User: The target is a LytTR family transcriptional regulator from Emticicia.

Target sequence: MNNELLITIDKHLTIRSSQILMLKADINYTHIVMEDGSSVLSSRTLGIFERRLFNQSFFRPNRSVIINLNYIVDFQQEASTIRMENDESITISRRRVKGFLKKSRNISYTNKDLSW

Starting minibinder: QNLSDTFYIFAMYFMRVARRFVKKYGSSPEKVKELMDYLRKEAGKKMSEKELEDFLDEVRKFIAAQ

Folding the sequences together gives this model.
Amino acid sequence: MNNELLITIDKHLTIRSSQILMLKADINYTHIVMEDGSSVLSSRTLGIFERRLFNQSFFRPNRSVIINLNYIVDFQQEASTIRMENDESITISRRRVKGFLKKSRNISYTNKDLSW
Amino acid sequence: QNLSDTFYIFAMYFMRVARRFVKKYGSSPEKVKELMDYLRKEAGKKMSEKELEDFLDEVRKFIAAQ
Repeated sequence: MNNELLITIDKHLTIRSSQILMLKADINYTHIVMEDGSSVLSSRTLGIFERRLFNQSFFRPNRSVIINLNYIVDFQQEASTIRMENDESITISRRRVKGFLKKSRNISYTNKDLSW
Repeated sequence: QNLSDTFYIFAMYFMRVARRFVKKYGSSPEKVKELMDYLRKEAGKKMSEKELEDFLDEVRKFIAAQ
């Protein structure tokens, strides 16, 4: 069973949540970074996307970004740094680390049931 | 034995590496050996020996299903 969400961006573009690598706050917009290197702007706030993606493989490690857990390549816990497939480094707030690890475990269970 | 807090992060990543490798190069015995040697080396840096055994068992199941 496919566990991804279709997301409509500003009425004229629909994307799959599986295509999203991360979402970044950009002053008055959300910059949606796609796994293929392209990007999309949305007038909706990062908080709206966080609620929309709650049951998907996403996590908000700080105020500035939401990351797709399926695209993490490294985590350095002492440095509180997450590395993404596009080679970006993301700082995770200290108070959010336990939630990050918990969600990563829960998402891995779902992937085992569907993809392994 | 309990899995470390970070095990699932690295298992997800290295399984993705394995899937891409098999899609691109196939699963002949020679290619499987290359993949398994790579995973043992690289995933072994991120996991305990027990965790690595569990992870490599999952990769072998994936390969067998191809």

Reply: Every structure and outcome discussed here is a prediction, and none rests on a measurement.

User: What do the binder edits Thr6His and Met12Arg do in the first round?

Reply: Together they are predicted to be neutral, so the starting design remains the baseline. Both sit in helix 1. His6 keeps threonine's contact with target Phe75, adds Leu101 and hydrogen-bonds to Gln77. Arg12 trades methionine's contact with target Ser108 for Asn70 and Ile107, with hydrogen bonds to Ser104 and the Ile107 backbone.

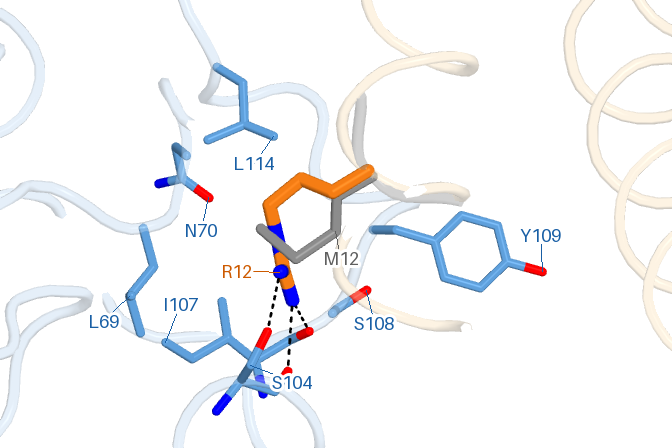
Met12Arg, with the old side chain gray, the new one orange, and target residues including Asn70, Ser104 and Ile107 blue. In every panel, a dashed line is a polar contact in that particular model; the description keeps to bonds found in a majority of the models.

User: What about Tyr8Glu?

Reply: Computed binding goes down. Tyr8, in helix 1, lies against target Arg105, Ser108 and Tyr109, and glutamate loses Ser108. The broad ring probably serves better than a negative charge, even beside an arginine.

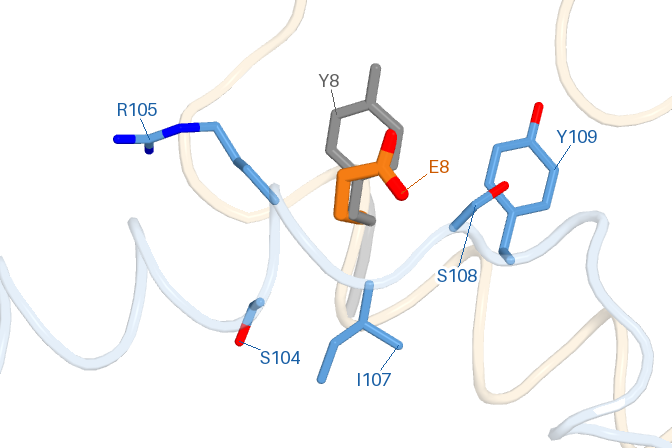
Tyr8Glu beside target Arg105, Ser108 and Tyr109.

User: And Ile9Gln?

Reply: It brings a large predicted loss. Ile9 nestles among target Ile72, Phe75, Phe100 and Ser104. The variant cannot be placed reliably, but a polar amide is likely a poor match for this mostly hydrophobic patch.

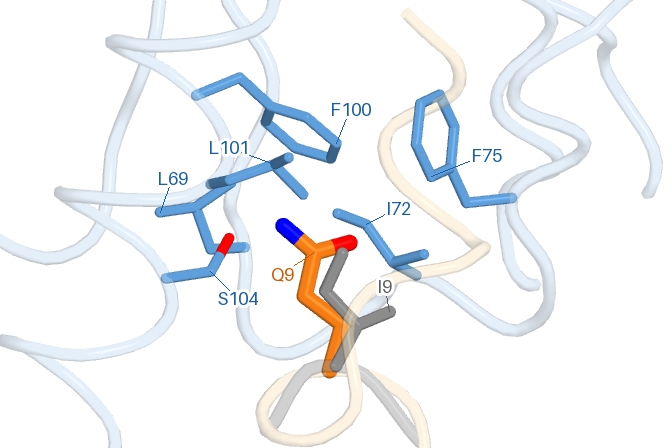
Ile9Gln, overlaid on the earlier pose, near target Ile72, Phe75 and Phe100.

User: How does Met15Phe fare?

Reply: Computed binding is essentially unchanged, and methionine stays. This helix 1 position swaps target Trp116 for Tyr109 and Thr110, apparently an even trade.

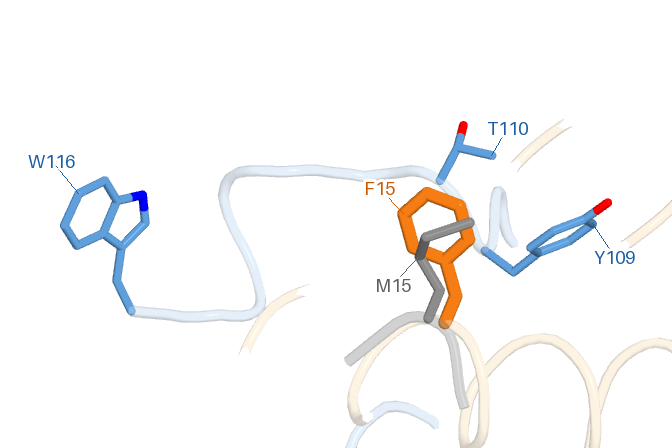
Met15Phe with target Tyr109, Thr110 and Trp116.

User: What does Thr6Ile do?

Reply: It is predicted to be neutral and is not kept. Either side chain touches target Phe75, suggesting that threonine's hydroxyl is dispensable. New contacts from binder Leu3, Phe7 and Tyr8 to target Trp116 bring no evident benefit.

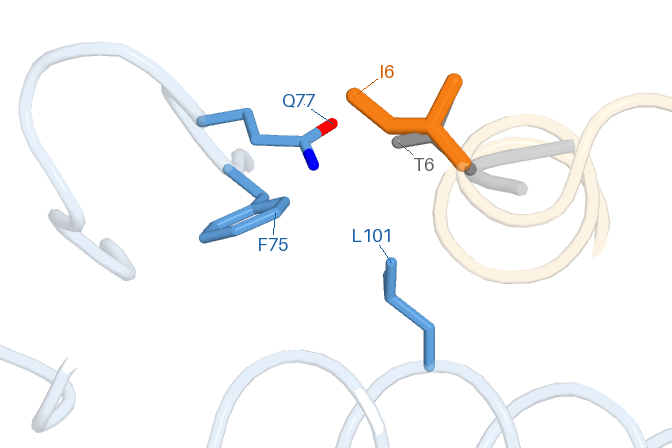
Thr6Ile near target Phe75, Gln77 and Leu101.

User: And Lys46Met?

Reply: The edit is predicted to be deleterious. Lys46, in helix 2, forms a salt bridge with target Asp74, while the uncharged methionine finds no lasting partner. Losing that charge pair is the likely cost.

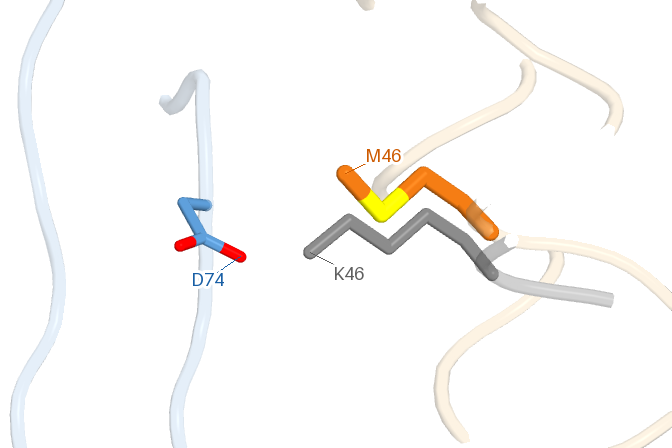
Lys46Met opposite target Asp74.

User: What happens with Tyr8Leu and Arg16Ile?

Reply: Computed binding goes down. The pair removes the ring lying against target Arg105, Ser108 and Tyr109, along with binder Arg16's salt bridge to target Glu85 and hydrogen bond to the Asn70 backbone. The variant's placement is uncertain, and neither edit can be singled out.

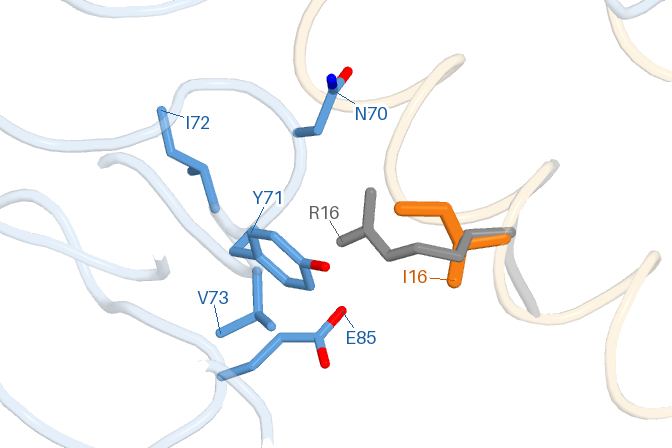
Arg16Ile, overlaid on the earlier pose, near target Asn70, Tyr71 and Glu85.

User: What about Met12Arg alone?

Reply: It gives a predicted gain and becomes the baseline. Where methionine touches target Ser108, arginine reaches Asn70 and Ile107 and hydrogen-bonds to the Ser104 side chain and the backbones of Ser104 and Ile107. Its guanidinium group seems well suited to these oxygen atoms. The same bonds appear in the first round, so Thr6His may offset the benefit there.

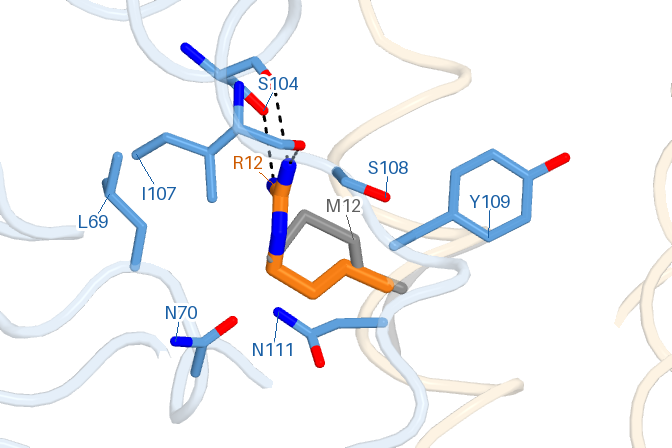
Met12Arg among target Asn70, Ser104, Ile107 and Ser108.

User: How do Ala11Leu and Glu58Ala fare?

Reply: The result is a predicted loss. Ala11 in helix 1 and Glu58 in helix 3 both touch target Tyr109, and Glu58 also meets Thr110. Leu11 holds no stable contact, and Ala58 only grazes target Trp116. Either edit could be loosening the fit around that loop.

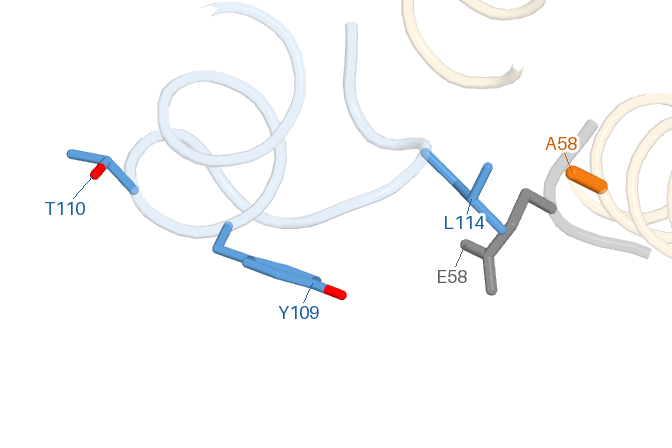
Glu58Ala near target Tyr109, Thr110 and Leu114.

User: And Arg12Trp?

Reply: Computed binding goes down. Tryptophan keeps the hydrogen bonds to the target backbone and spreads onto Ser57, Leu69, Ser108 and Tyr109, but lacks the bond to the Ser104 side chain. That bond, or arginine's charge and flexibility, may matter more than added surface.

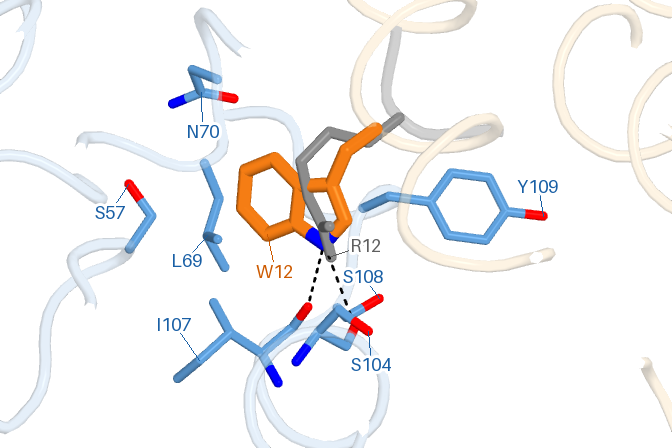
Arg12Trp among target Leu69, Asn70, Ser104 and Tyr109.

User: What do Ala11Gly and Met15Arg do?

Reply: They are predicted to be strongly deleterious. Both positions lose target Tyr109: Gly11 has no consistent partner, and Arg15 meets target Trp116 instead. The binder also shifts on the target. Glycine may weaken helix 1 and arginine may disrupt nonpolar packing, but their effects cannot be separated.

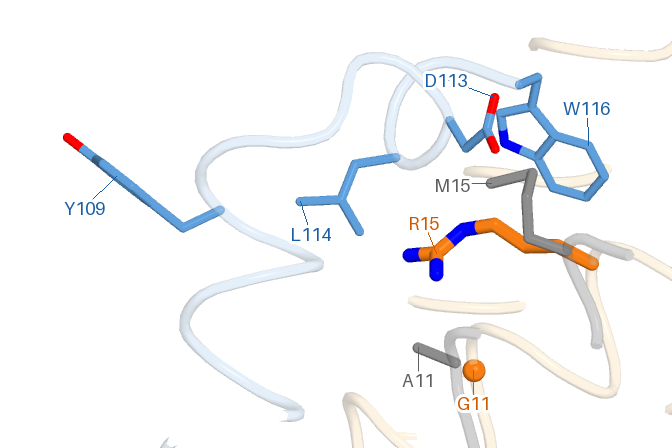
Ala11Gly and Met15Arg with target Tyr109 and Trp116.

User: What about Phe62Gln?

Reply: Computed binding goes up, and the edit joins the baseline. Phe62, in helix 3, makes no lasting target contact, whereas glutamine lies against target Asn111 and Trp116. Binder Met15 and Val22 also gain contact with that tryptophan, so the slimmer, polar side chain may help the target's tail settle.

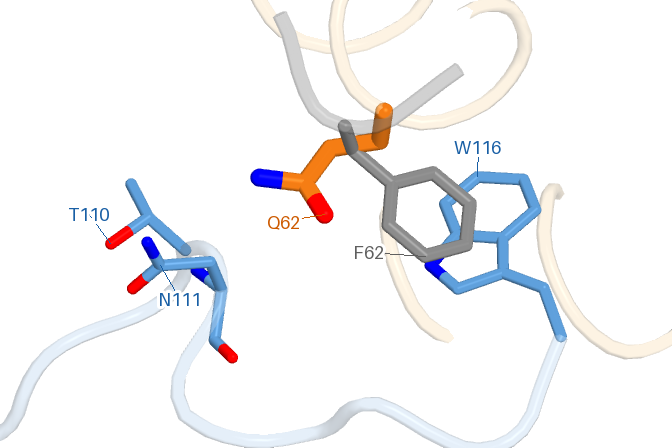
Phe62Gln beside target Thr110, Asn111 and Trp116.

User: And Leu3Phe with Tyr13His?

Reply: The pair is predicted to be beneficial and is carried forward. Position 3, in a loop, has no regular target partner either way, and His13 touches target Val73 as tyrosine does. Binder Gln62 gains a hydrogen bond to target Trp116, but the edited residues' own contacts do not explain the result.

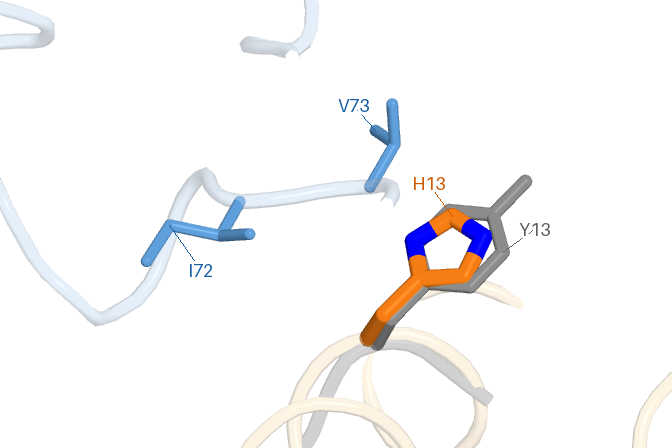
Tyr13His beside target Ile72 and Val73.

User: What happens with Asp5Gln and Arg16Leu?

Reply: They yield a predicted gain, and both enter the baseline. Loop position 5 keeps its contact with target Leu101. Leu16 stays against target Tyr71, gives up arginine's bonds to Glu85 and Asn70, and gains a backbone hydrogen bond to Asn111. Binder Arg12 also adds a bond to the target's Ser108 backbone. The salt bridge at position 16 thus appears dispensable here, though neither edit can take the credit alone.

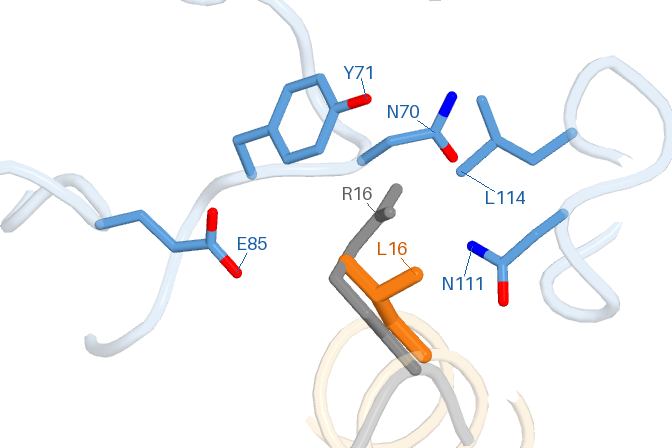
Arg16Leu with target Tyr71, Glu85 and Asn111.

User: How does Ile63Tyr fare?

Reply: It is predicted to be deleterious. Ile63, in helix 3, rests against target Trp116, and tyrosine fails to hold that contact. Binder Leu16 also loses its bond to target Asn111, so the larger ring may unsettle the tail.

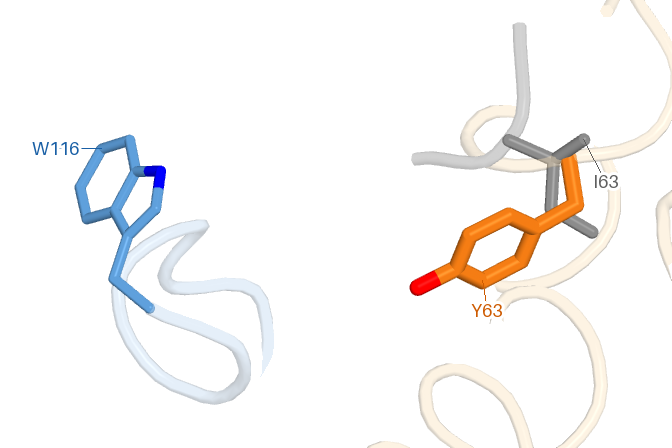
Ile63Tyr next to target Trp116.

User: What about Tyr8Asn and Arg12Phe?

Reply: Computed binding goes down sharply, with no dependable model of the complex. In the baseline, Tyr8 covers target Ser104, Arg105 and Tyr109, while Arg12 hydrogen-bonds to target Ser104, Ile107 and Ser108. Asparagine is much smaller than tyrosine and phenylalanine's ring cannot donate those bonds, so either or both may be responsible.

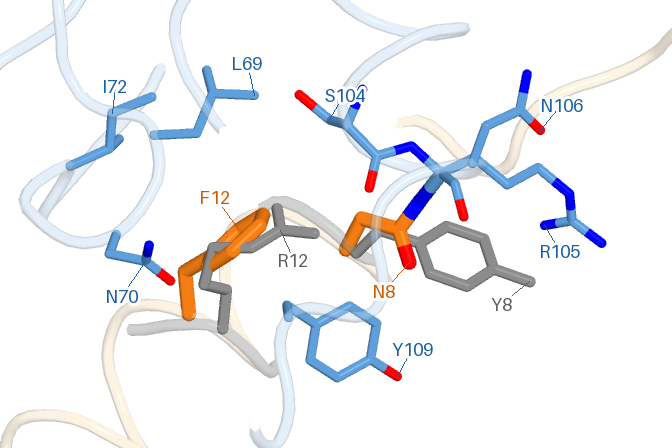
Tyr8Asn and Arg12Phe near target Asn70, Ser104, Arg105 and Tyr109.

User: And Phe7Ile with Arg20Leu?

Reply: This round shows a large predicted loss. The edits take from helix 1 an aromatic contact with target Tyr109 and a salt bridge with target Glu85. Either could matter, and the variant's position is too uncertain to show what replaces them.

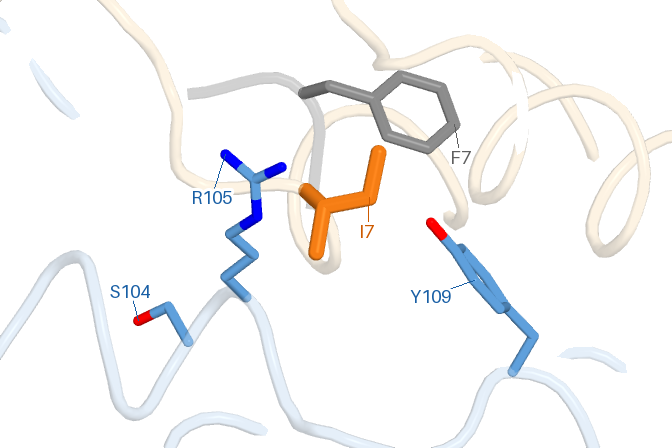
Phe7Ile near target Ser104, Arg105 and Tyr109.

User: Which design comes out best overall?

Reply: It is the one carrying Leu3Phe, Asp5Gln, Met12Arg, Tyr13His, Arg16Leu and Phe62Gln. It shows a large predicted gain over the start, and its interface is modelled with confidence.

Final sequence: QNFSQTFYIFARHFMLVARRFVKKYGSSPEKVKELMDYLRKEAGKKMSEKELEDFLDEVRKQIAAQ

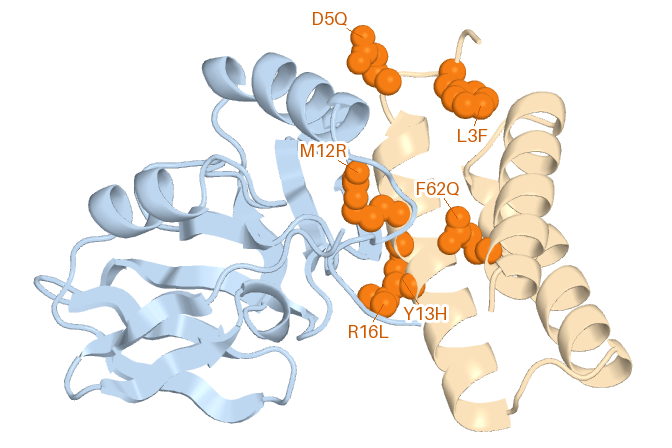
The final complex, with the target pale blue, the binder pale orange and side chains that differ from the start as orange spheres.

User: What does this target want from a binder?

Reply: The predictions favor an interface carried by helix 1, with hydrophobic Ile9 against target Phe75 and Phe100, aromatic Tyr8 against target Arg105 and Tyr109, and Arg12 donating hydrogen bonds around target Ser104. They also favor a positive charge at binder position 46, facing target Asp74, and Gln62 and Ile63 beside target Trp116.

Paired edits suggest, less firmly, keeping binder Phe7, Ala11 and Glu58 around target Tyr109, and Arg20 opposite target Glu85. Binder position 6 tolerates isoleucine and position 15 phenylalanine, while position 16 accepts leucine, at least alongside Gln5.

In the binder, the predictions argue against a polar residue at 9, an acid at 8, a neutral residue at 46, and bulky rings at 12 or 63. Extra contacts alone do not reliably raise computed binding.